# Nanobody variants against a bacterial cupin type-2 domain-containing protein

Target, a cupin type-2 domain-containing protein: MRKFIALGVIAAGFSTHSLHAATRVTPLTAHDLQGIPGKEGAMLTVDYGPGDSDPIHKHNASVFVYVLKGSVIMQVKGGVPVTLKEGQTFFEGPDDIHLVGRNASQTEPARFLAFFVKNKTAPFVSPAN

Starting nanobody (numbered sequentially, not by an antibody scheme): QVQLVESGGGLVQAGGSLRLSCAASGITSSIFEIGWYRQAPGKERELVAGIISFTGGTYYADSVKGRFTISRDNAKNTVYLQMNSLKPEDTAVYYCAATTIYSLVPFYWGQGTQVTVSS

Modelled complex:
């Protein structure tokens, strides 16, 4: 059995999928909002691998976005797409449909913080279709 | 990847009770939200109840509050919907649905279970 180089097989076998950064949601914290009965605040981060995007969706929440790394493109229905770099922010309200949420780069990862203010009895994400 | 299988649907008289089960399999530790939607003939699919894994919070549609209770058995990877005081208006196909930490969208859906409430 002569397969030239073991390295060639390893590179072909693994380089296609396992090392690619993928979209990942990381919950951070959540608290009842004192003085606002029935509301909670919740924070999470979203990591986009290169070229990652979200399908169309909506939140039953006010959502504040802060870009931590790289660059993302965000658009709500009826608005224009906005390219956000590190330190820039975006907002979407409870009735907004999130049309575009994606990494602006095909080669570099991105990360953003999302802060939700929502009814405790509402889901974080709802289908928009 | 997560797969969802509903069971426990059937025919019941108004005022009766029924318990639905949703068995989850696959990478179930990745589930972010899981719960129930329903669709009556000629109507759009609507939220019924759910559980948010991150916060432990539960949610209910106004039309079912006080009558339906959602619960979870983590050891069996199963979510239950206890439906009490059933009304003819509760007649629908009930779907289990989930999102994961790998994507909050799209939803993973079960195939549905029919609930029919006779007057």
């Amino acid at each position: 059995m002569r397969k030239f180089i073991a390295l060639g097989v390893i590179a072909a076998g693994f380089s296609t999928h396992s090392l690619h950064a993928a979209t990942r949601v990381t919950p951070l914290t959540a608290h009842d909002l004192q003085g606002i009965p029935g509301k909670e605040g919740a924070m999470l981060t979203v990591d986009y691998g290169p070229g990652d995007s979200d399908p169309i969706h909506k939140h039953n929440a006010s959502v504040f976005v802060y870009v931590l790394k790289g660059s993302v493109i965000m658009q709500v229905k009826g608005g224009v797409p906005v390219t956000l770099k590190e330190g820039q922010t975006f907002f979407e309200g409870p009735d907004d449909i999130h049309l575009v949420g994606r990494n602006a780069s095909q080669t570099e990862p991105a990360r953003f913080l999302a802060f939700f203010v929502k009814n405790k009895t509402a889901p974080f994400v709802s289908p928009a279709n | 990847q997560v797969q969802l299988v509903e069971s426990g649907g059937g025919l019941v008289q108004a005022g009766g009770s029924l318990r639905l089960s949703c068995a989850a399999s696959g990478i179930t530790s990745s589930i972010f939200e899981i719960g129930w939607y329903r669709q009556a003939p000629g109507k759009e699919r609507e939220l019924v109840a759910g559980i948010i894994s991150f916060t432990g919070g539960t949610y209910y549609a106004d039309s079912v509050k006080g009558r339906f209770t959602i619960s979870r058995d983590n050891a069996k990877n199963t979510v239950y919907l206890q439906m009490n005081s059933l009304k003819p208006e509760d007649t629908a196909v009930y779907y289990c649905a989930a999102t994961t930490i790998y994507s909050l969208v799209p939803f993973y859906w079960g195939q549905g279970t029919q609930v029919t409430v006779s007057s």

None of these binders was made or assayed; all structures and effects on binding are predictions.

## F107->Y

F107->Y had no real predicted effect on binding, and the starting design remained the baseline. In CDR3, F107 packed against target V125, S126 and P127, whereas tyrosine held no consistent contact. New packing elsewhere, of binder F32 on target L44 and binder V105 on target V125, may have compensated.

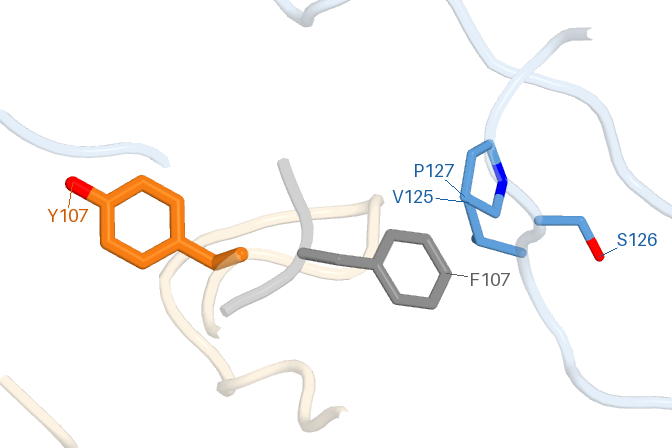
F107->Y beside target V125, S126 and P127, with the old side chain in gray, the new one in orange and target residues in blue. These views use one predicted model apiece and draw its polar contacts as dashes; the text counts only contacts that most of the models share.

## T55->E

The predicted outcome of T55->E was a loss of binding, and the mutation was dropped. This CDR2 threonine lay against target F124. With glutamate, the nanobody could not be placed reliably. A longer, charged side chain may suit this nonpolar spot poorly, but no contacts were available to confirm that.

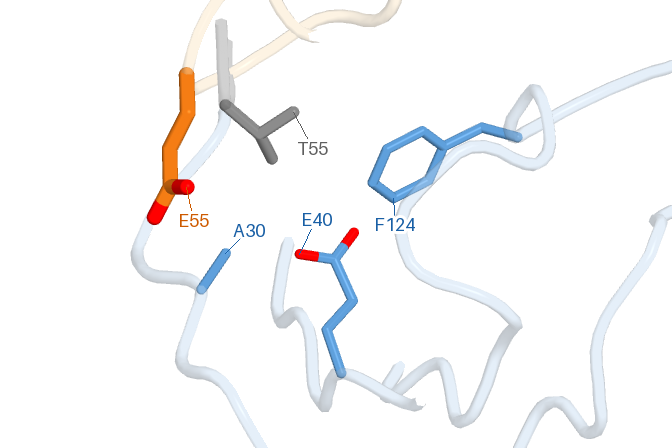
T55->E with target A30, E40 and F124.

## F54->I + V105->N

The F54->I + V105->N variant's predicted affinity decreased sharply, and neither mutation was kept. F54 in CDR2 had covered target P27, L28, T29 and A30, while V105 in CDR3 had rested on target P55 and H57. The variant gave no dependable binding arrangement. Removing an aromatic ring and making a nonpolar contact polar could each have been costly, but their effects could not be separated.

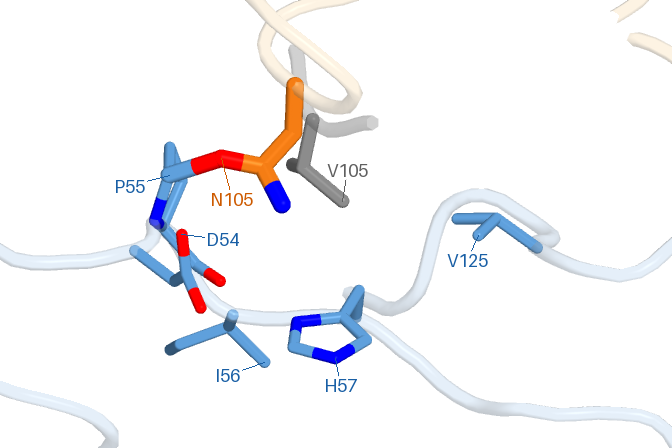
V105->N, one of the paired mutations, with target D54, P55, I56, H57 and V125.

## P106->K

P106->K was predicted to favor binding and became the baseline. The CDR3 proline had packed on target P55, which lysine only grazed. Binder F32 gained contact with target L44 and binder V105 with target V125, while binder T55 lost contact with target F124. Because lysine made no stable contact itself, the benefit plausibly came from releasing proline's constraint on the loop backbone.

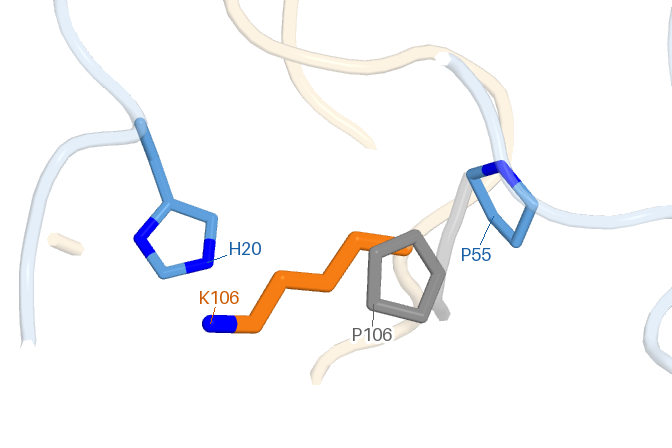
P106->K with target H20 and P55.

## Y102->E

The computed outcome of Y102->E was no real change in binding, so the baseline stood. Y102 in CDR3 packed against target R24. Glutamate could in principle pair with that arginine, but here it only brushed target T23 and R24. The tyrosine's packing appeared dispensable.

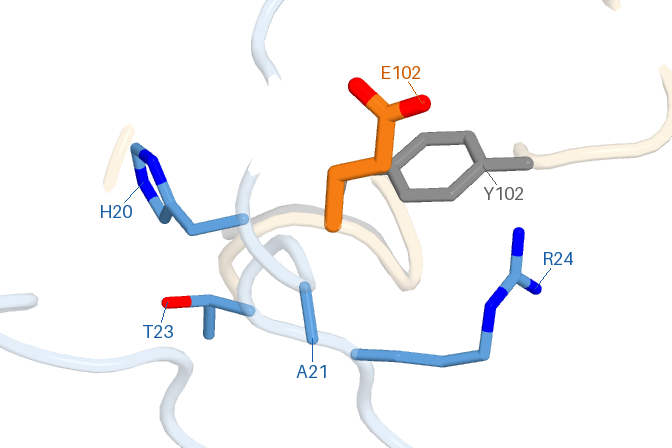
Y102->E with target H20, A21, T23 and R24.

## E33->Q

The E33->Q variant's predicted affinity increased, and the mutation joined P106->K in the baseline. E33 in CDR1 packed on target P123 and F124 and hydrogen-bonded to the F124 backbone. Glutamine gave up the F124 packing, kept the other contacts and added a hydrogen bond to the target V125 backbone. A neutral amide can both donate and accept hydrogen bonds, and is probably easier to bury beside nonpolar residues than a carboxylate.

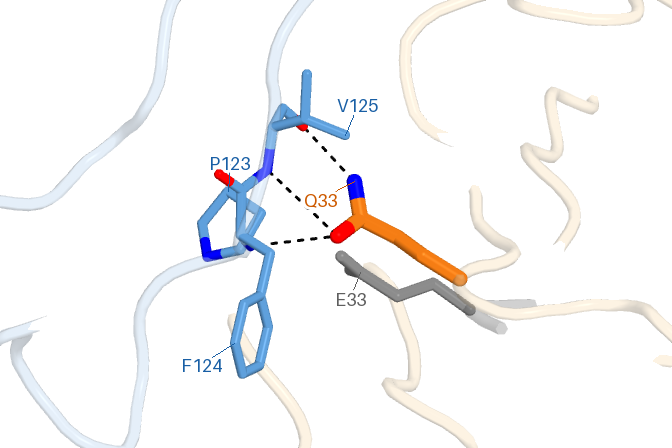
E33->Q with target P123, F124 and V125.

## I52->V

I52->V was neutral for predicted binding and was not adopted. Both side chains packed against target F124 from CDR2, suggesting that isoleucine's extra carbon added little.

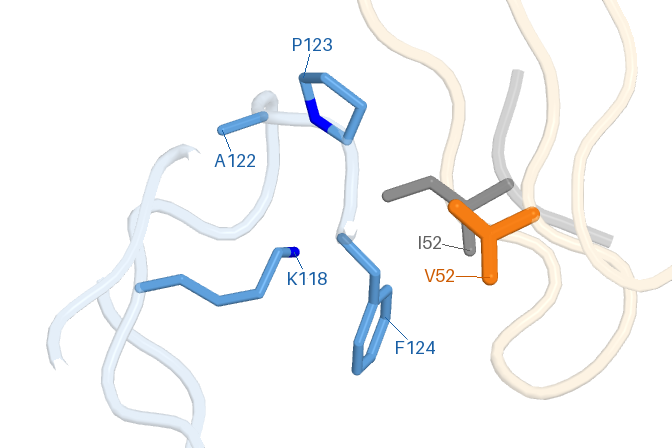
I52->V with target K118, A122, P123 and F124.

## I101->T

The modelled outcome of I101->T was essentially unchanged binding, and isoleucine was retained. I101 in CDR3 packed on target R24 and V25 and formed a main-chain hydrogen bond with V25. Threonine lost the R24 contact but preserved both interactions with V25. A bond between backbones does not require a particular side chain, which may explain the tolerance.

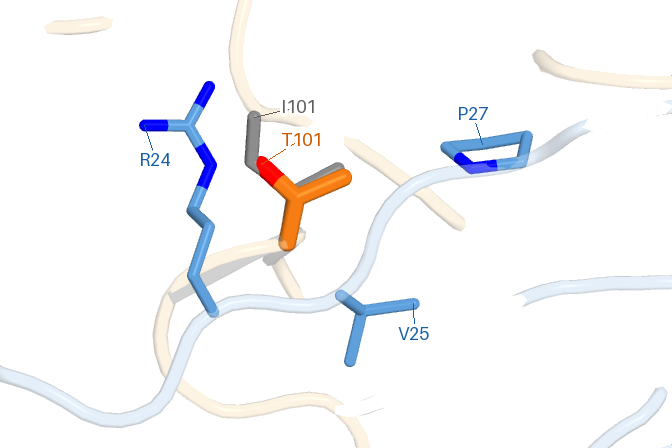
I101->T with target R24, V25 and P27.

## Y102->S

The Y102->S variant's predicted affinity was maintained, leaving the baseline as it was. Serine gave up the tyrosine's packing on target R24 and made only glancing contact with T23 and R24. As with glutamate, the aromatic ring did not seem to be needed.

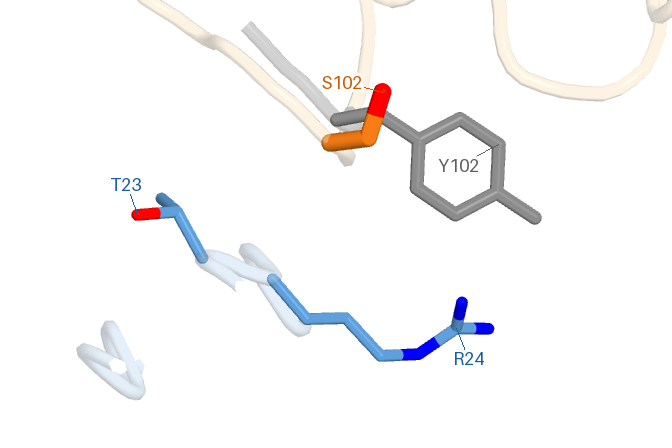
Y102->S with target T23 and R24.

## I52->E

I52->E had no clear effect on predicted binding and was not carried forward. Glutamate still packed on target F124, although it brought a negative charge near target E40. Binder F54 gained contact with target F124, and binder F32 lost contact with target L44. Any repulsion was apparently small or offset.

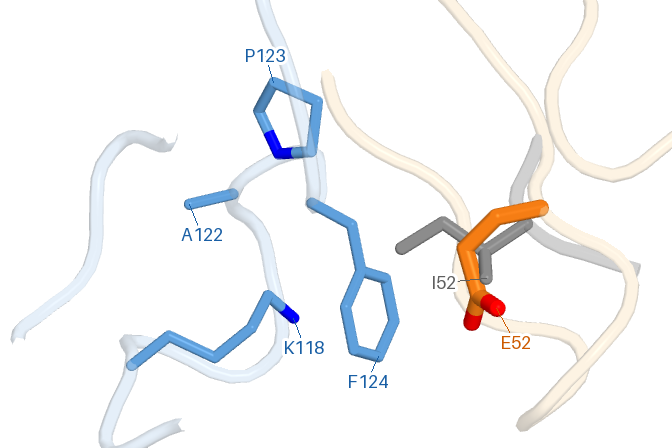
I52->E with target K118, A122, P123 and F124.

## K106->L + F107->H

The predicted outcome of K106->L + F107->H was weaker binding, and both CDR3 mutations were discarded. Leucine, like lysine, scarcely reached target P55, and histidine lay on target V125, S126 and P127 as phenylalanine had. The contacts therefore did not explain the loss. The smaller, more polar ring may have packed less favorably, but neither mutation was examined alone.

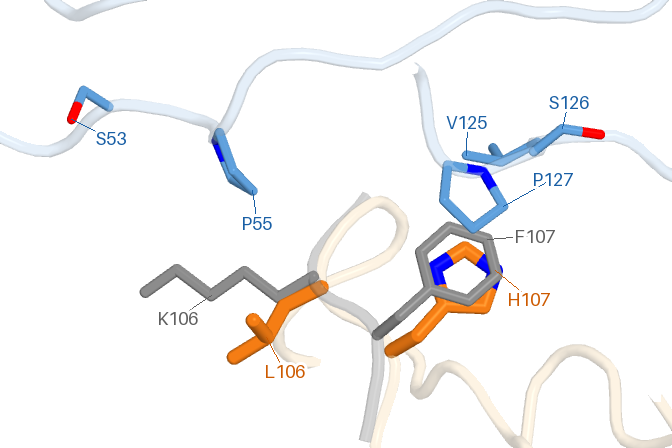
K106->L + F107->H with target S53, P55, V125, S126 and P127.

## K106->G

The K106->G variant's computed affinity held steady, and lysine stayed in the baseline. Both residues were only marginally in contact with target P55. That the whole side chain could go supported the inference that the earlier gain came from removing proline.

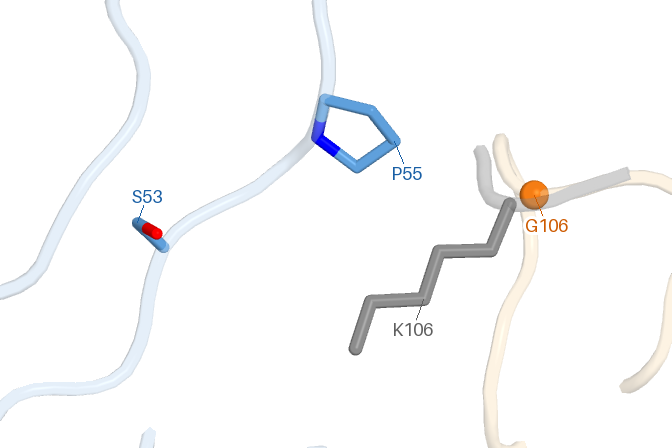
K106->G with target S53 and P55.

## V105->A

V105->A was favorable for predicted binding and was added to the baseline. By this stage, the CDR3 valine packed on target D54, P55, H57 and V125. Alanine kept all of these but V125. A gain with less contact suggested that the branched valine had been crowded, and that a methyl group let the loop sit more comfortably.

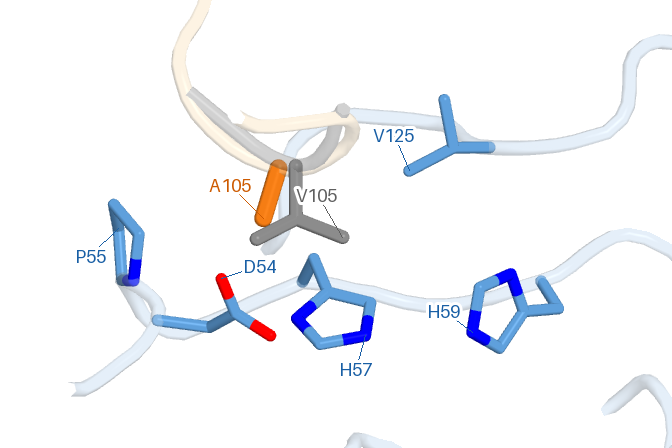
V105->A with target D54, P55, H57, H59 and V125.

## K106->H

The predicted outcome of K106->H was no appreciable change in binding, and the mutation was not kept. Histidine remained at the fringe of target P55, as lysine had, while binder L104 picked up contact with target V125. Position 106 again appeared to contribute little through its side chain.

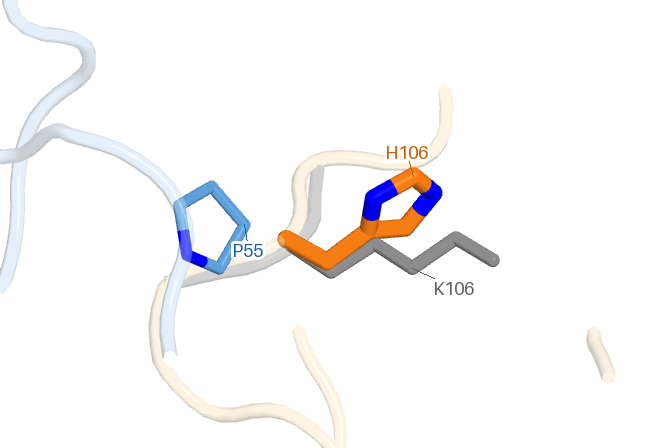
K106->H with target P55.

## Y102->E + L104->G

The Y102->E + L104->G variant's predicted affinity increased, and both CDR3 mutations entered the baseline. In place of tyrosine's packing, E102 now formed a salt bridge with target R24. L104 had packed on target V25, whereas glycine only skimmed target T23, V25 and D54.

Neighboring contacts shifted too. Binder A105 gained a backbone hydrogen bond to target D54, and binder K106 packed on target P55. Binder L47 lost its packing on target P123, as did binder I101 on target V25. Since Y102->E alone had been neutral on an earlier baseline, glycine may have let the loop bring the glutamate within reach of R24. L104->G was never tried alone, however, so the gain could be assigned only to the pair.

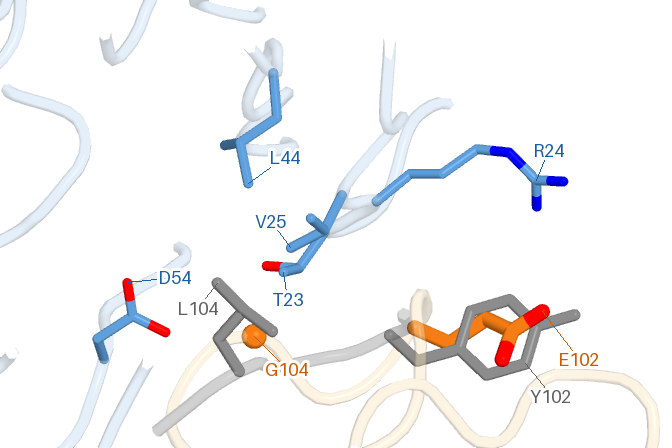
Y102->E + L104->G with target T23, R24, V25, L44 and D54.

## F54->L

F54->L was unfavorable for predicted binding and was rejected. The CDR2 phenylalanine spanned target P27 through A30, but leucine reached only P27. Binder F32, T55 and A105 also lost packing on target L44, F124 and P55, respectively, although binder Q33 gained contact with target F124. Hydrophobicity alone seemed insufficient without the broad ring, consistent with the earlier variant containing F54->I.

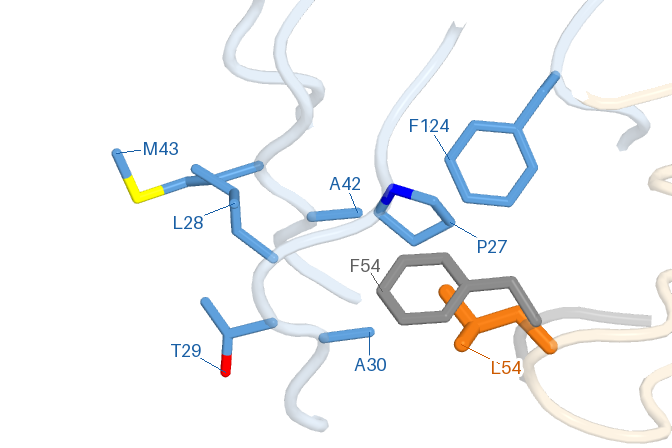
F54->L with target P27, L28, T29, A30, A42, M43 and F124.

## Q33->E

The predicted outcome of the reversion Q33->E was a loss of binding, so glutamine was retained. Glutamate kept the packing on target P123 and the hydrogen bonds to the target F124 and V125 backbones. It also added packing on F124, and binder L47 regained target P123. With the contacts intact, glutamine's advantage more likely lay in avoiding a partly buried charge than in its added hydrogen bond.

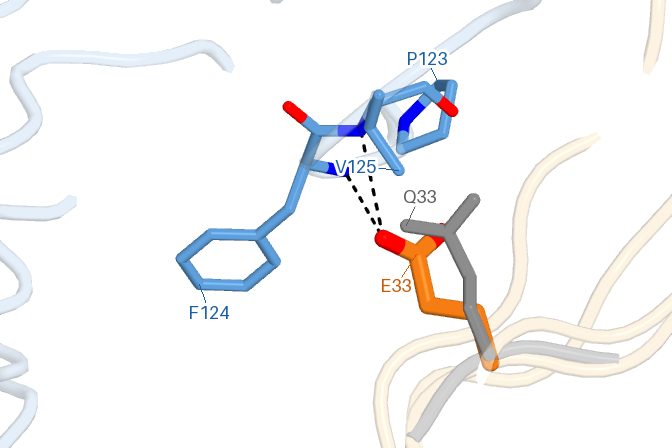
Q33->E with target P123, F124 and V125.

## Resulting design and target preferences

The best design carried E33->Q + Y102->E + L104->G + V105->A + P106->K. Its predicted binding was far better than that of the starting nanobody, and its interface was modelled with confidence.

Final nanobody: QVQLVESGGGLVQAGGSLRLSCAASGITSSIFQIGWYRQAPGKERELVAGIISFTGGTYYADSVKGRFTISRDNAKNTVYLQMNSLKPEDTAVYYCAATTIESGAKFYWGQGTQVTVSS

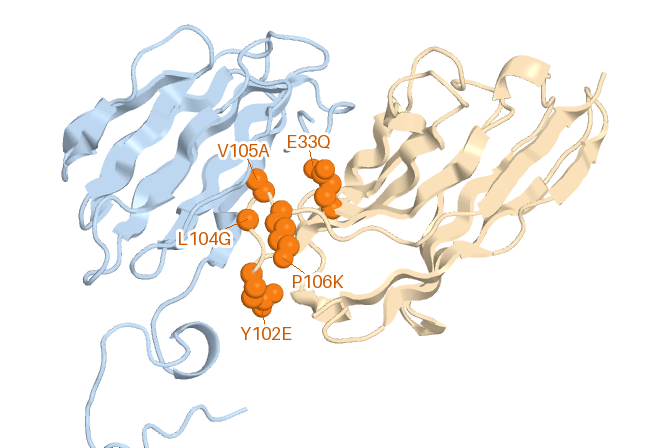
The final complex, with the target in pale blue, the binder in pale orange and side chains that differ from the start as orange spheres.

The predictions favored a largely nonpolar cover for the target's T121–P127 loop. Binder F32, I52 and T55 met target F124, with F32 also reaching target P27 and L44. Binder Y59 lay along target T121–P123, while F107 and framework residues Y37 and W109 met target P127. Within this surface, a neutral amide at binder position 33 was preferred for bonding to the target backbone. Nearby, target P27–A30 was best served by a broad aromatic ring at binder position 54.

In CDR3, the predictions favored a main-chain hydrogen bond from position 101 to target V25, glutamate at 102 for target R24 together with glycine at 104, and a small alanine at 105 against target D54, P55 and H57. There was latitude at binder position 52 (isoleucine, valine or glutamate), 101 (isoleucine or threonine) and 106 (lysine, glycine or histidine). They argued against glutamate at 33 or 55, an aliphatic replacement for F54, valine at 105 and proline at 106, as well as the pairs F54->I + V105->N and K106->L + F107->H.